A binder for this site on a bacterial endonuclease had to cover a hydrophobic helix ending near a tryptophan, while also satisfying the polar side chains and backbone groups of the neighbouring strands and loop.

Target: MFYVYVLQSLKNGRLYTGSTNNLERRLSEHNAGQSKYTKHTAPFELVYKEVYNTRVDAFKREMFLKTGKGRDEIKKLLQAAVIQW

Starting minibinder: MREEIKEEIKKIYLEVINSKNPHEIAEKAEIAIDLAEKFMRSEGFSEESIEELKRKSRELREEIAKSDDPEEAQQLYMIAFRMIIKAFEEADQ

The predicted pose of the binder on its target:
């Protein structure tokens, strides 16, 4: 299984998108400062995830979510979760 | 009472995402946290847990009010909102 995930920095509120085959390990790496791109804004909280059967599909989704339209979709997905809460 | 508080907090969230004023967003964060405190006290949360929430919220509200960017203020508010969701989830355990 492959995961596409969105993290939120508890330091500055910014969102970070990635993909992995091991979500727990990847989150631990981000929170331990073991990622060049996120080490200065740790700690992080997982705020959204999706599951895919293949790495290729997860990668395509990750790349889309990193676009301007993808960022807008993330905001809408997070808002929908609040409404359903 | 729990569902009524929850609905009020959700209404505040919707107001925040439509606001372009960081000071307004900070004021709404205070209201949402006050509602969460009432909920936590009614559920028997420890004073330590409640004080921790209030401390983190105060720090966040200060950063929200200083923000030059409404989107950043909204994103910082989301941190406060998820703290509230966690308190409701803990009460369900």

Helices 1 and 4 of the 93-residue binder surrounded target Trp85, and helix 4 also reached the strands and loop. All structures and effects on binding described here came from computation, not experiment.

## Mutant 1: E63K

Binder Glu63, in helix 3, had no lasting contact with the target. Under E63K, predicted binding was better, and this mutant became the current lead. Lys63 hydrogen-bonded to the backbone of target Lys11, probably because lysine can donate to a carbonyl where glutamate cannot.

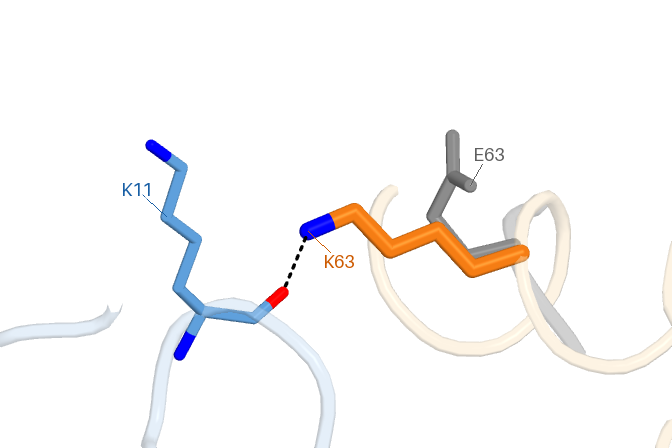
E63K beside target Lys11, with the old side chain gray, the new one orange and the target blue. In every panel, a dashed line is a polar contact in that particular model; the description keeps to bonds found in a majority of the models.

## Mutant 2: I9V

Binder Ile9, in helix 1, only grazed target Trp85. The I9V mutant's computed binding was judged equivalent to that of the current lead, which was retained. Val9 rested against the tryptophan, so a slightly smaller aliphatic group apparently sufficed.

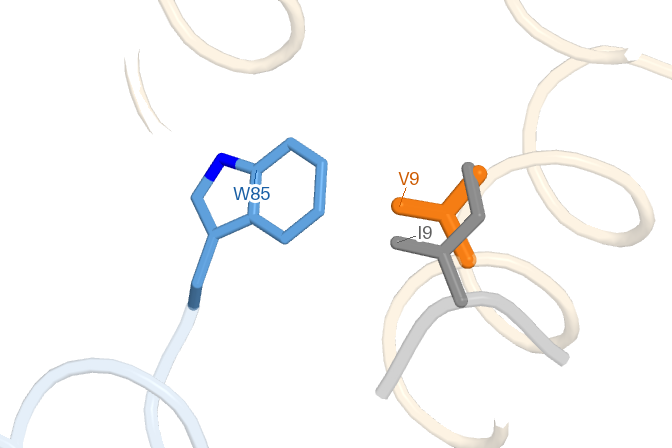
I9V beside target Trp85.

## Mutant 3: Y13H and R82E

Binder Tyr13 (helix 1) lay against target Gln79 and Val82. Binder Arg82 (helix 4) hydrogen-bonded to target Gln8, touched Val47 and formed a salt bridge with Glu45. With Y13H and R82E, the binder was predicted to hold the target far less firmly, and both were discarded. No reliable binding geometry emerged. Repulsion from target Glu45 was a plausible cause, although Y13H may have contributed.

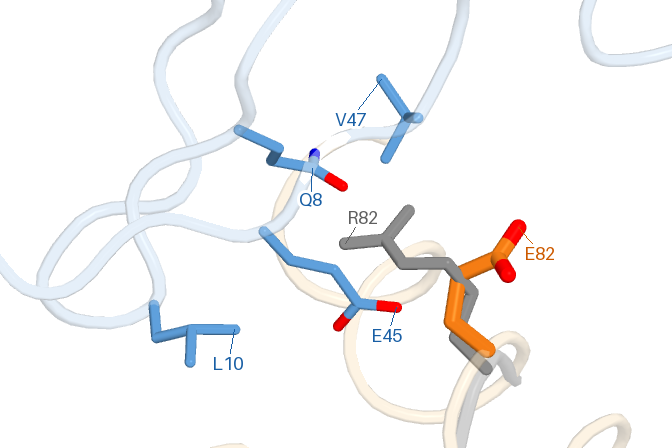
R82E with target Gln8, Leu10, Glu45 and Val47.

## Mutant 4: L14N and I79T

Binder Leu14 (helix 1) had no persistent target contact, whereas Ile79 (helix 4) met target Gln8 and Leu10. In the model, the L14N/I79T mutant performed far worse than the current lead and was dropped. Its placement was uncertain. Both substitutions added polarity, which may have disrupted hydrophobic packing at the interface or within the binder.

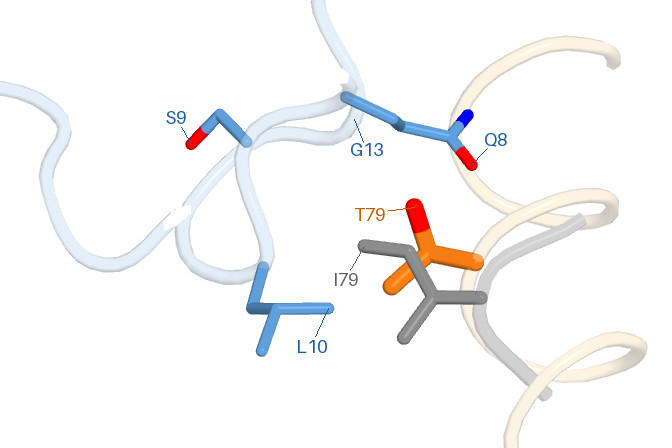
I79T with target Gln8, Ser9, Leu10 and Gly13.

## Mutant 5: I17Q and Q75L

Binder Ile17 (helix 1) leaned on target Gln79, and the backbone of binder Gln75 (helix 4) hydrogen-bonded to target Gln8. Under I17Q and Q75L, predicted binding was essentially unaffected, and the current lead stood. Leu75 kept the backbone bond and reached target Gly13 and Leu15, but Gln17 only brushed target Gln79, which binder Tyr13 no longer touched. Gains and losses may have cancelled.

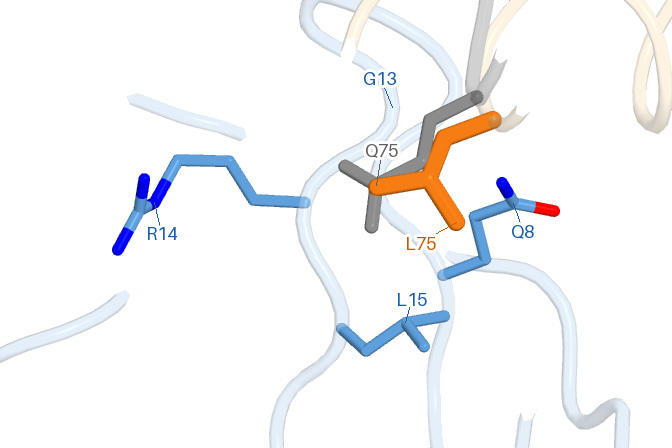
Q75L with target Gln8, Gly13, Arg14 and Leu15.

## Mutant 6: K6I and I79L

Binder Lys6 (helix 1) lay along target Trp85, and binder Ile79 against target Gln8 and Leu10. Computed binding of the K6I/I79L mutant was judged worse, so neither substitution was kept. Those contacts persisted, Leu79 added target Gly13, and binder Glu71 paired with target Arg71, but binder Lys63 lost its hydrogen bond. Leucine's different branching may have shifted the binder, though K6I could also have been responsible.

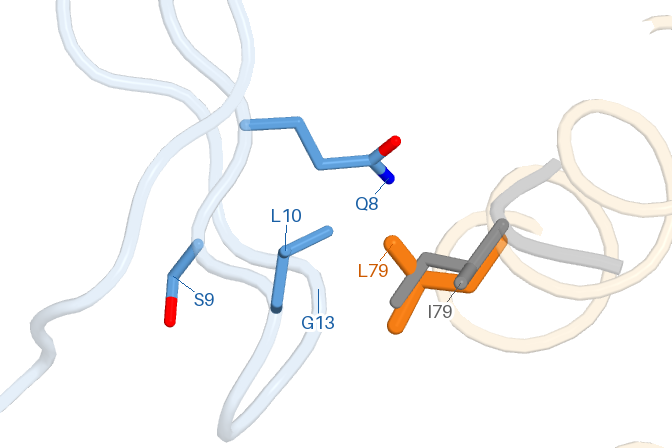
I79L with target Gln8, Ser9, Leu10 and Gly13.

## Mutant 7: I9V and L76K

Binder Ile9 skimmed target Trp85, while binder Leu76 (helix 4) covered target Asn12. With I9V and L76K, the modelled binder held the target about as firmly, leaving the current lead in place. Val9 again met the tryptophan, and Lys76 kept the asparagine contact, perhaps through its methylene chain.

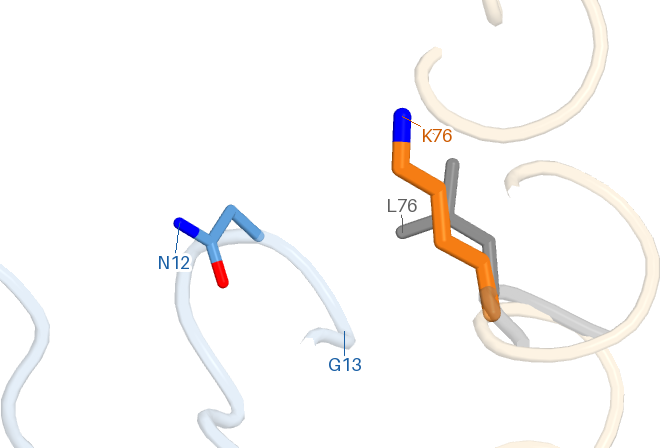
L76K with target Asn12 and Gly13.

## Mutant 8: Q75E and L76D

Binder Gln75 and Leu76 contacted target Gln8 and Asn12, respectively. The Q75E/L76D mutant was predicted to perform far worse than the current lead and was set aside. It could not be positioned reliably. Adjacent carboxylates may have been too costly to desolvate against this loop.

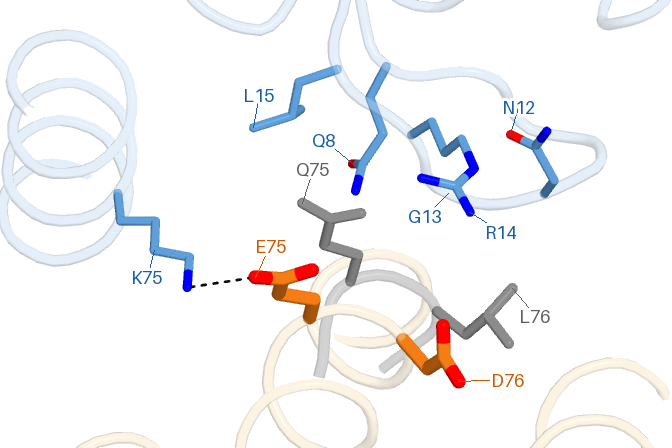
Q75E and L76D with target Gln8, Asn12, Gly13, Arg14, Leu15 and Lys75.

## Mutant 9: K6R

Binder Lys6 flanked target Trp85. Under K6R, computed binding was about the same, and the substitution was not adopted. Arg6 preserved the contact, suggesting that either long, basic side chain suited the indole ring.

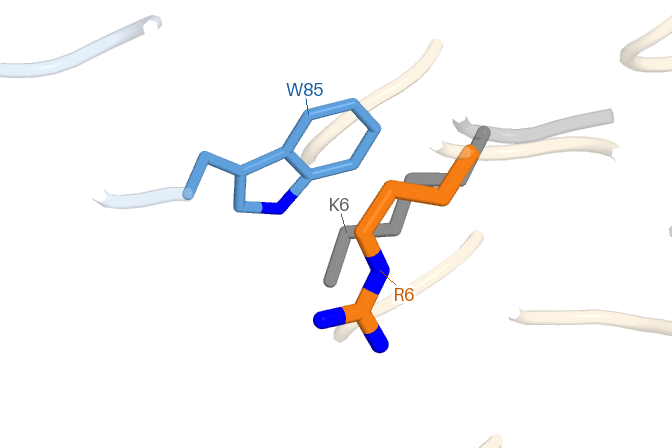
K6R beside target Trp85.

## Mutant 10: M78Q and I85M

In helix 4, binder Met78 lightly touched target Gln8, and binder Ile85 abutted target Trp85. Predicted binding of the M78Q/I85M mutant was judged better, making it the current lead. Gln78 hydrogen-bonded to target Gln8, Met85 stayed against the tryptophan, and binder Glu71 gained a salt bridge to target Arg71. Pairing the amides may have helped, as may methionine's flexibility; their effects were not separated.

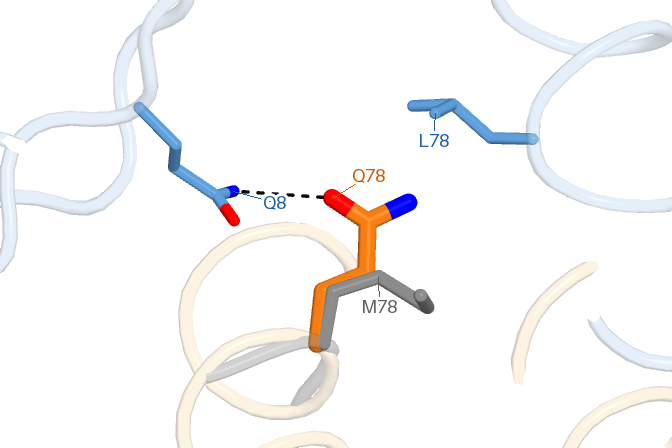
M78Q with target Gln8 and Leu78.

## Mutant 11: I9M and M85W

Binder Ile9 made marginal contact with target Trp85, and binder Met85 fuller contact. With I9M and M85W, the binder was expected to hold the target about as firmly, and neither was retained. Met9 remained marginal. The new tryptophan spanned target Ala81, Val82 and Trp85, but binder Lys10 lost its packing against target Val82 and Ile83, and binder Lys63 its hydrogen bond. The extra bulk seemingly traded some contacts for others.

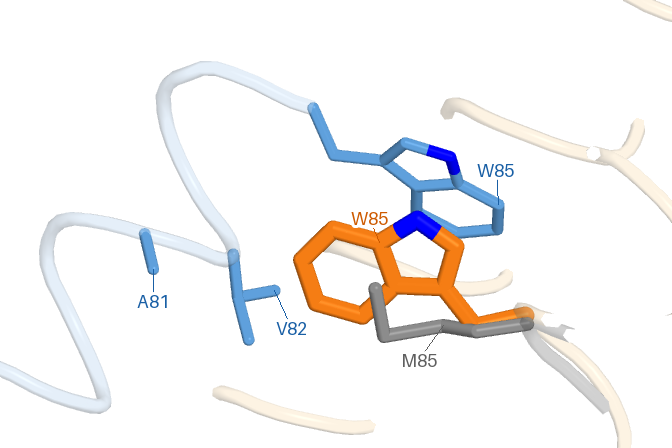
M85W with target Ala81, Val82 and Trp85.

## Mutant 12: L76S and F88V

Binder Leu76 covered target Asn12, and binder Phe88 (helix 4) bordered target Trp85. In the model, the L76S/F88V mutant performed far worse than the current lead and was discarded. Ser76 made no lasting target contact, and binder Glu71 lost its salt bridge, although binder Val88 and Ile9 both met the tryptophan. The smaller side chains probably buried less surface.

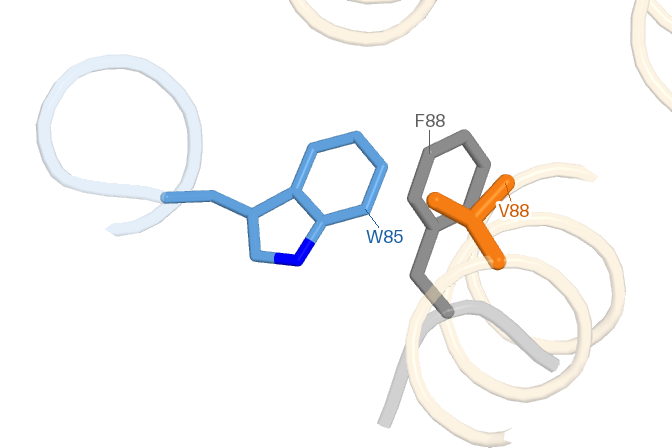
F88V beside target Trp85.

## Mutant 13: K6M and I9K

Binder Lys6 lay against target Trp85, which binder Ile9 just reached. Under K6M and I9K, predicted binding was far worse, and the current lead stood. No dependable complex was obtained. Because position 9 had tolerated valine and methionine, burying a charge there was a possible cause, but losing Lys6 could also have mattered.

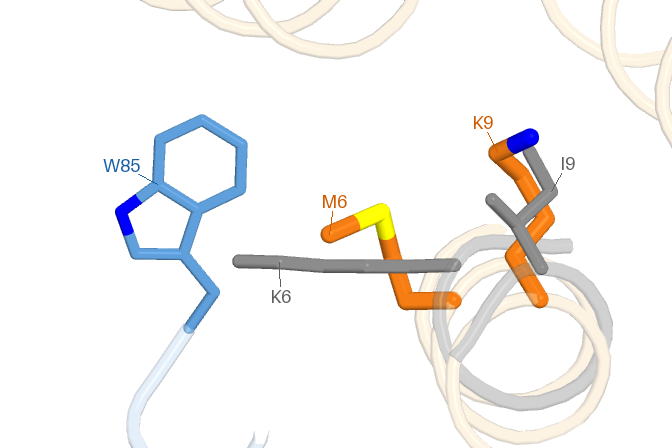
K6M and I9K beside target Trp85.

## Mutant 14: I17M and I79V

Binder Ile17 by now only brushed target Gln79, while binder Ile79 still met target Gln8 and Leu10. Computed binding of the I17M/I79V mutant was judged better, and it became the current lead. Met17 grazed target Lys75 and Gln79, and Val79 kept isoleucine's partners. These small contact changes did not explain the gain.

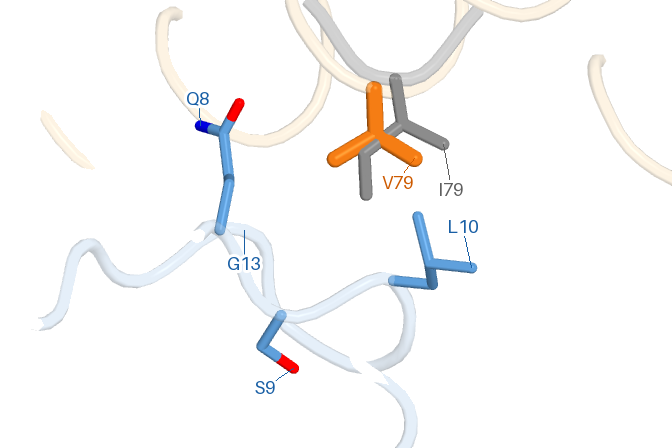
I79V with target Gln8, Ser9, Leu10 and Gly13.

## Mutant 15: K6R and K10E

Binder Lys6 and Lys10 (helix 1) both touched target Trp85 and hydrogen-bonded to its backbone. Lys10 also lay across target Val82 and Ile83, bonding to the latter's backbone. With K6R and K10E, the binder was predicted to hold the target far less firmly, and both were dropped. The binding geometry was uncertain. K6R alone had been neutral in an earlier lead, implicating Glu10, which cannot donate hydrogen bonds to backbone oxygens.

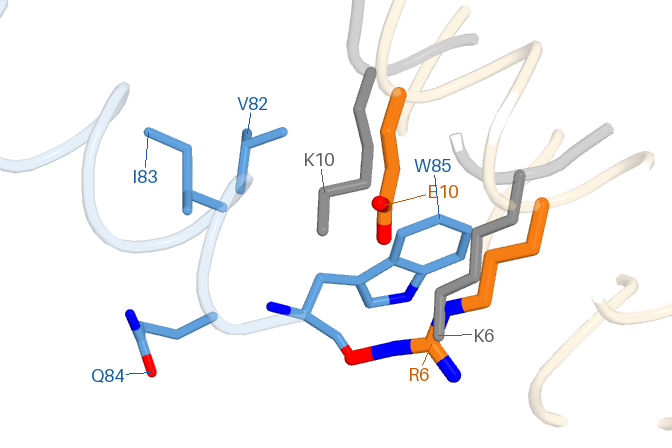
K10E and K6R with target Val82, Ile83, Gln84 and Trp85.

## Mutant 16: Q75G

Binder Gln75 touched target Gly13 and bonded through its backbone to target Gln8. The Q75G mutant was predicted to perform on par with the current lead, which was kept. Gly75 retained the bond, and binder Leu76 took up the contact with target Gly13, suggesting that the glutamine side chain was dispensable.

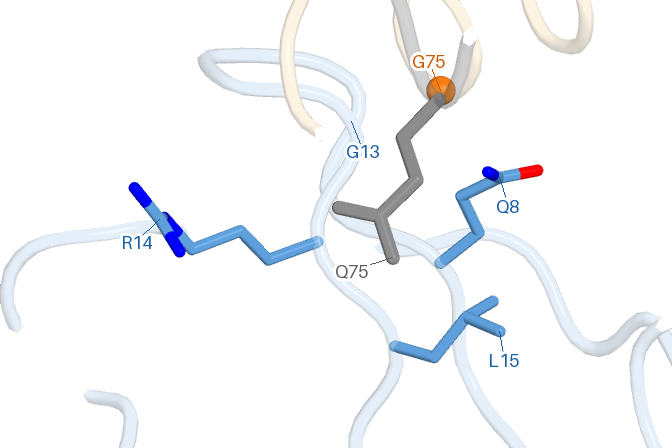
Q75G with target Gln8, Gly13, Arg14 and Leu15.

## Final design and site preferences

The best design, mutant 14, carried I17M, E63K, M78Q, I79V and I85M. Its predicted binding was far better than that of the starting design, and its interface was modelled with confidence.

Final sequence: MREEIKEEIKKIYLEVMNSKNPHEIAEKAEIAIDLAEKFMRSEGFSEESIEELKRKSRELREKIAKSDDPEEAQQLYQVAFRMIMKAFEEADQ

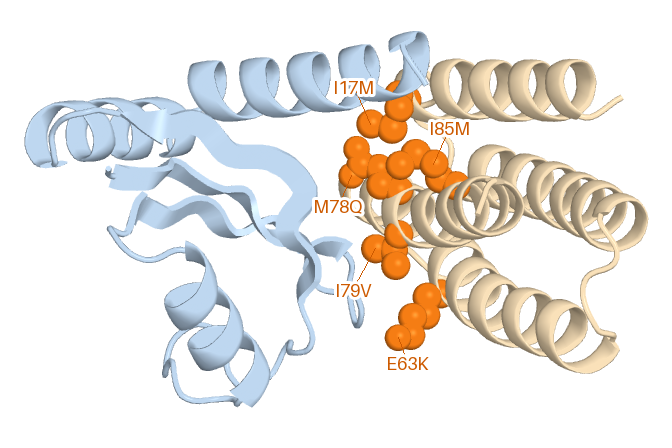
The final complex, with the target pale blue, the binder pale orange and the substituted side chains as orange spheres.

The predictions favoured enclosing target Trp85 with hydrophobic binder residues (Phe81, Met85 and Phe88) and long, basic side chains at positions 6 and 10 that could also reach the target backbone. Binder Tyr13 and Leu14 covered the adjoining helix.

At the strands and loop, they favoured a donor at binder position 63 for the backbone of target Lys11, the only gain traced to a single substitution. The preferred design also presented Gln78 to target Gln8, a compact, β-branched Val79 to target Leu10, Leu76 to target Asn12, and cationic Arg82 and Lys86 to target Glu45. Binder position 75 appeared to contribute mainly through its backbone.

On the less certain evidence of paired substitutions, the predictions disfavoured acidic residues at binder positions 10, 82 and 75/76, a charge at 9, polar residues at 14/79, and smaller side chains at 76/88.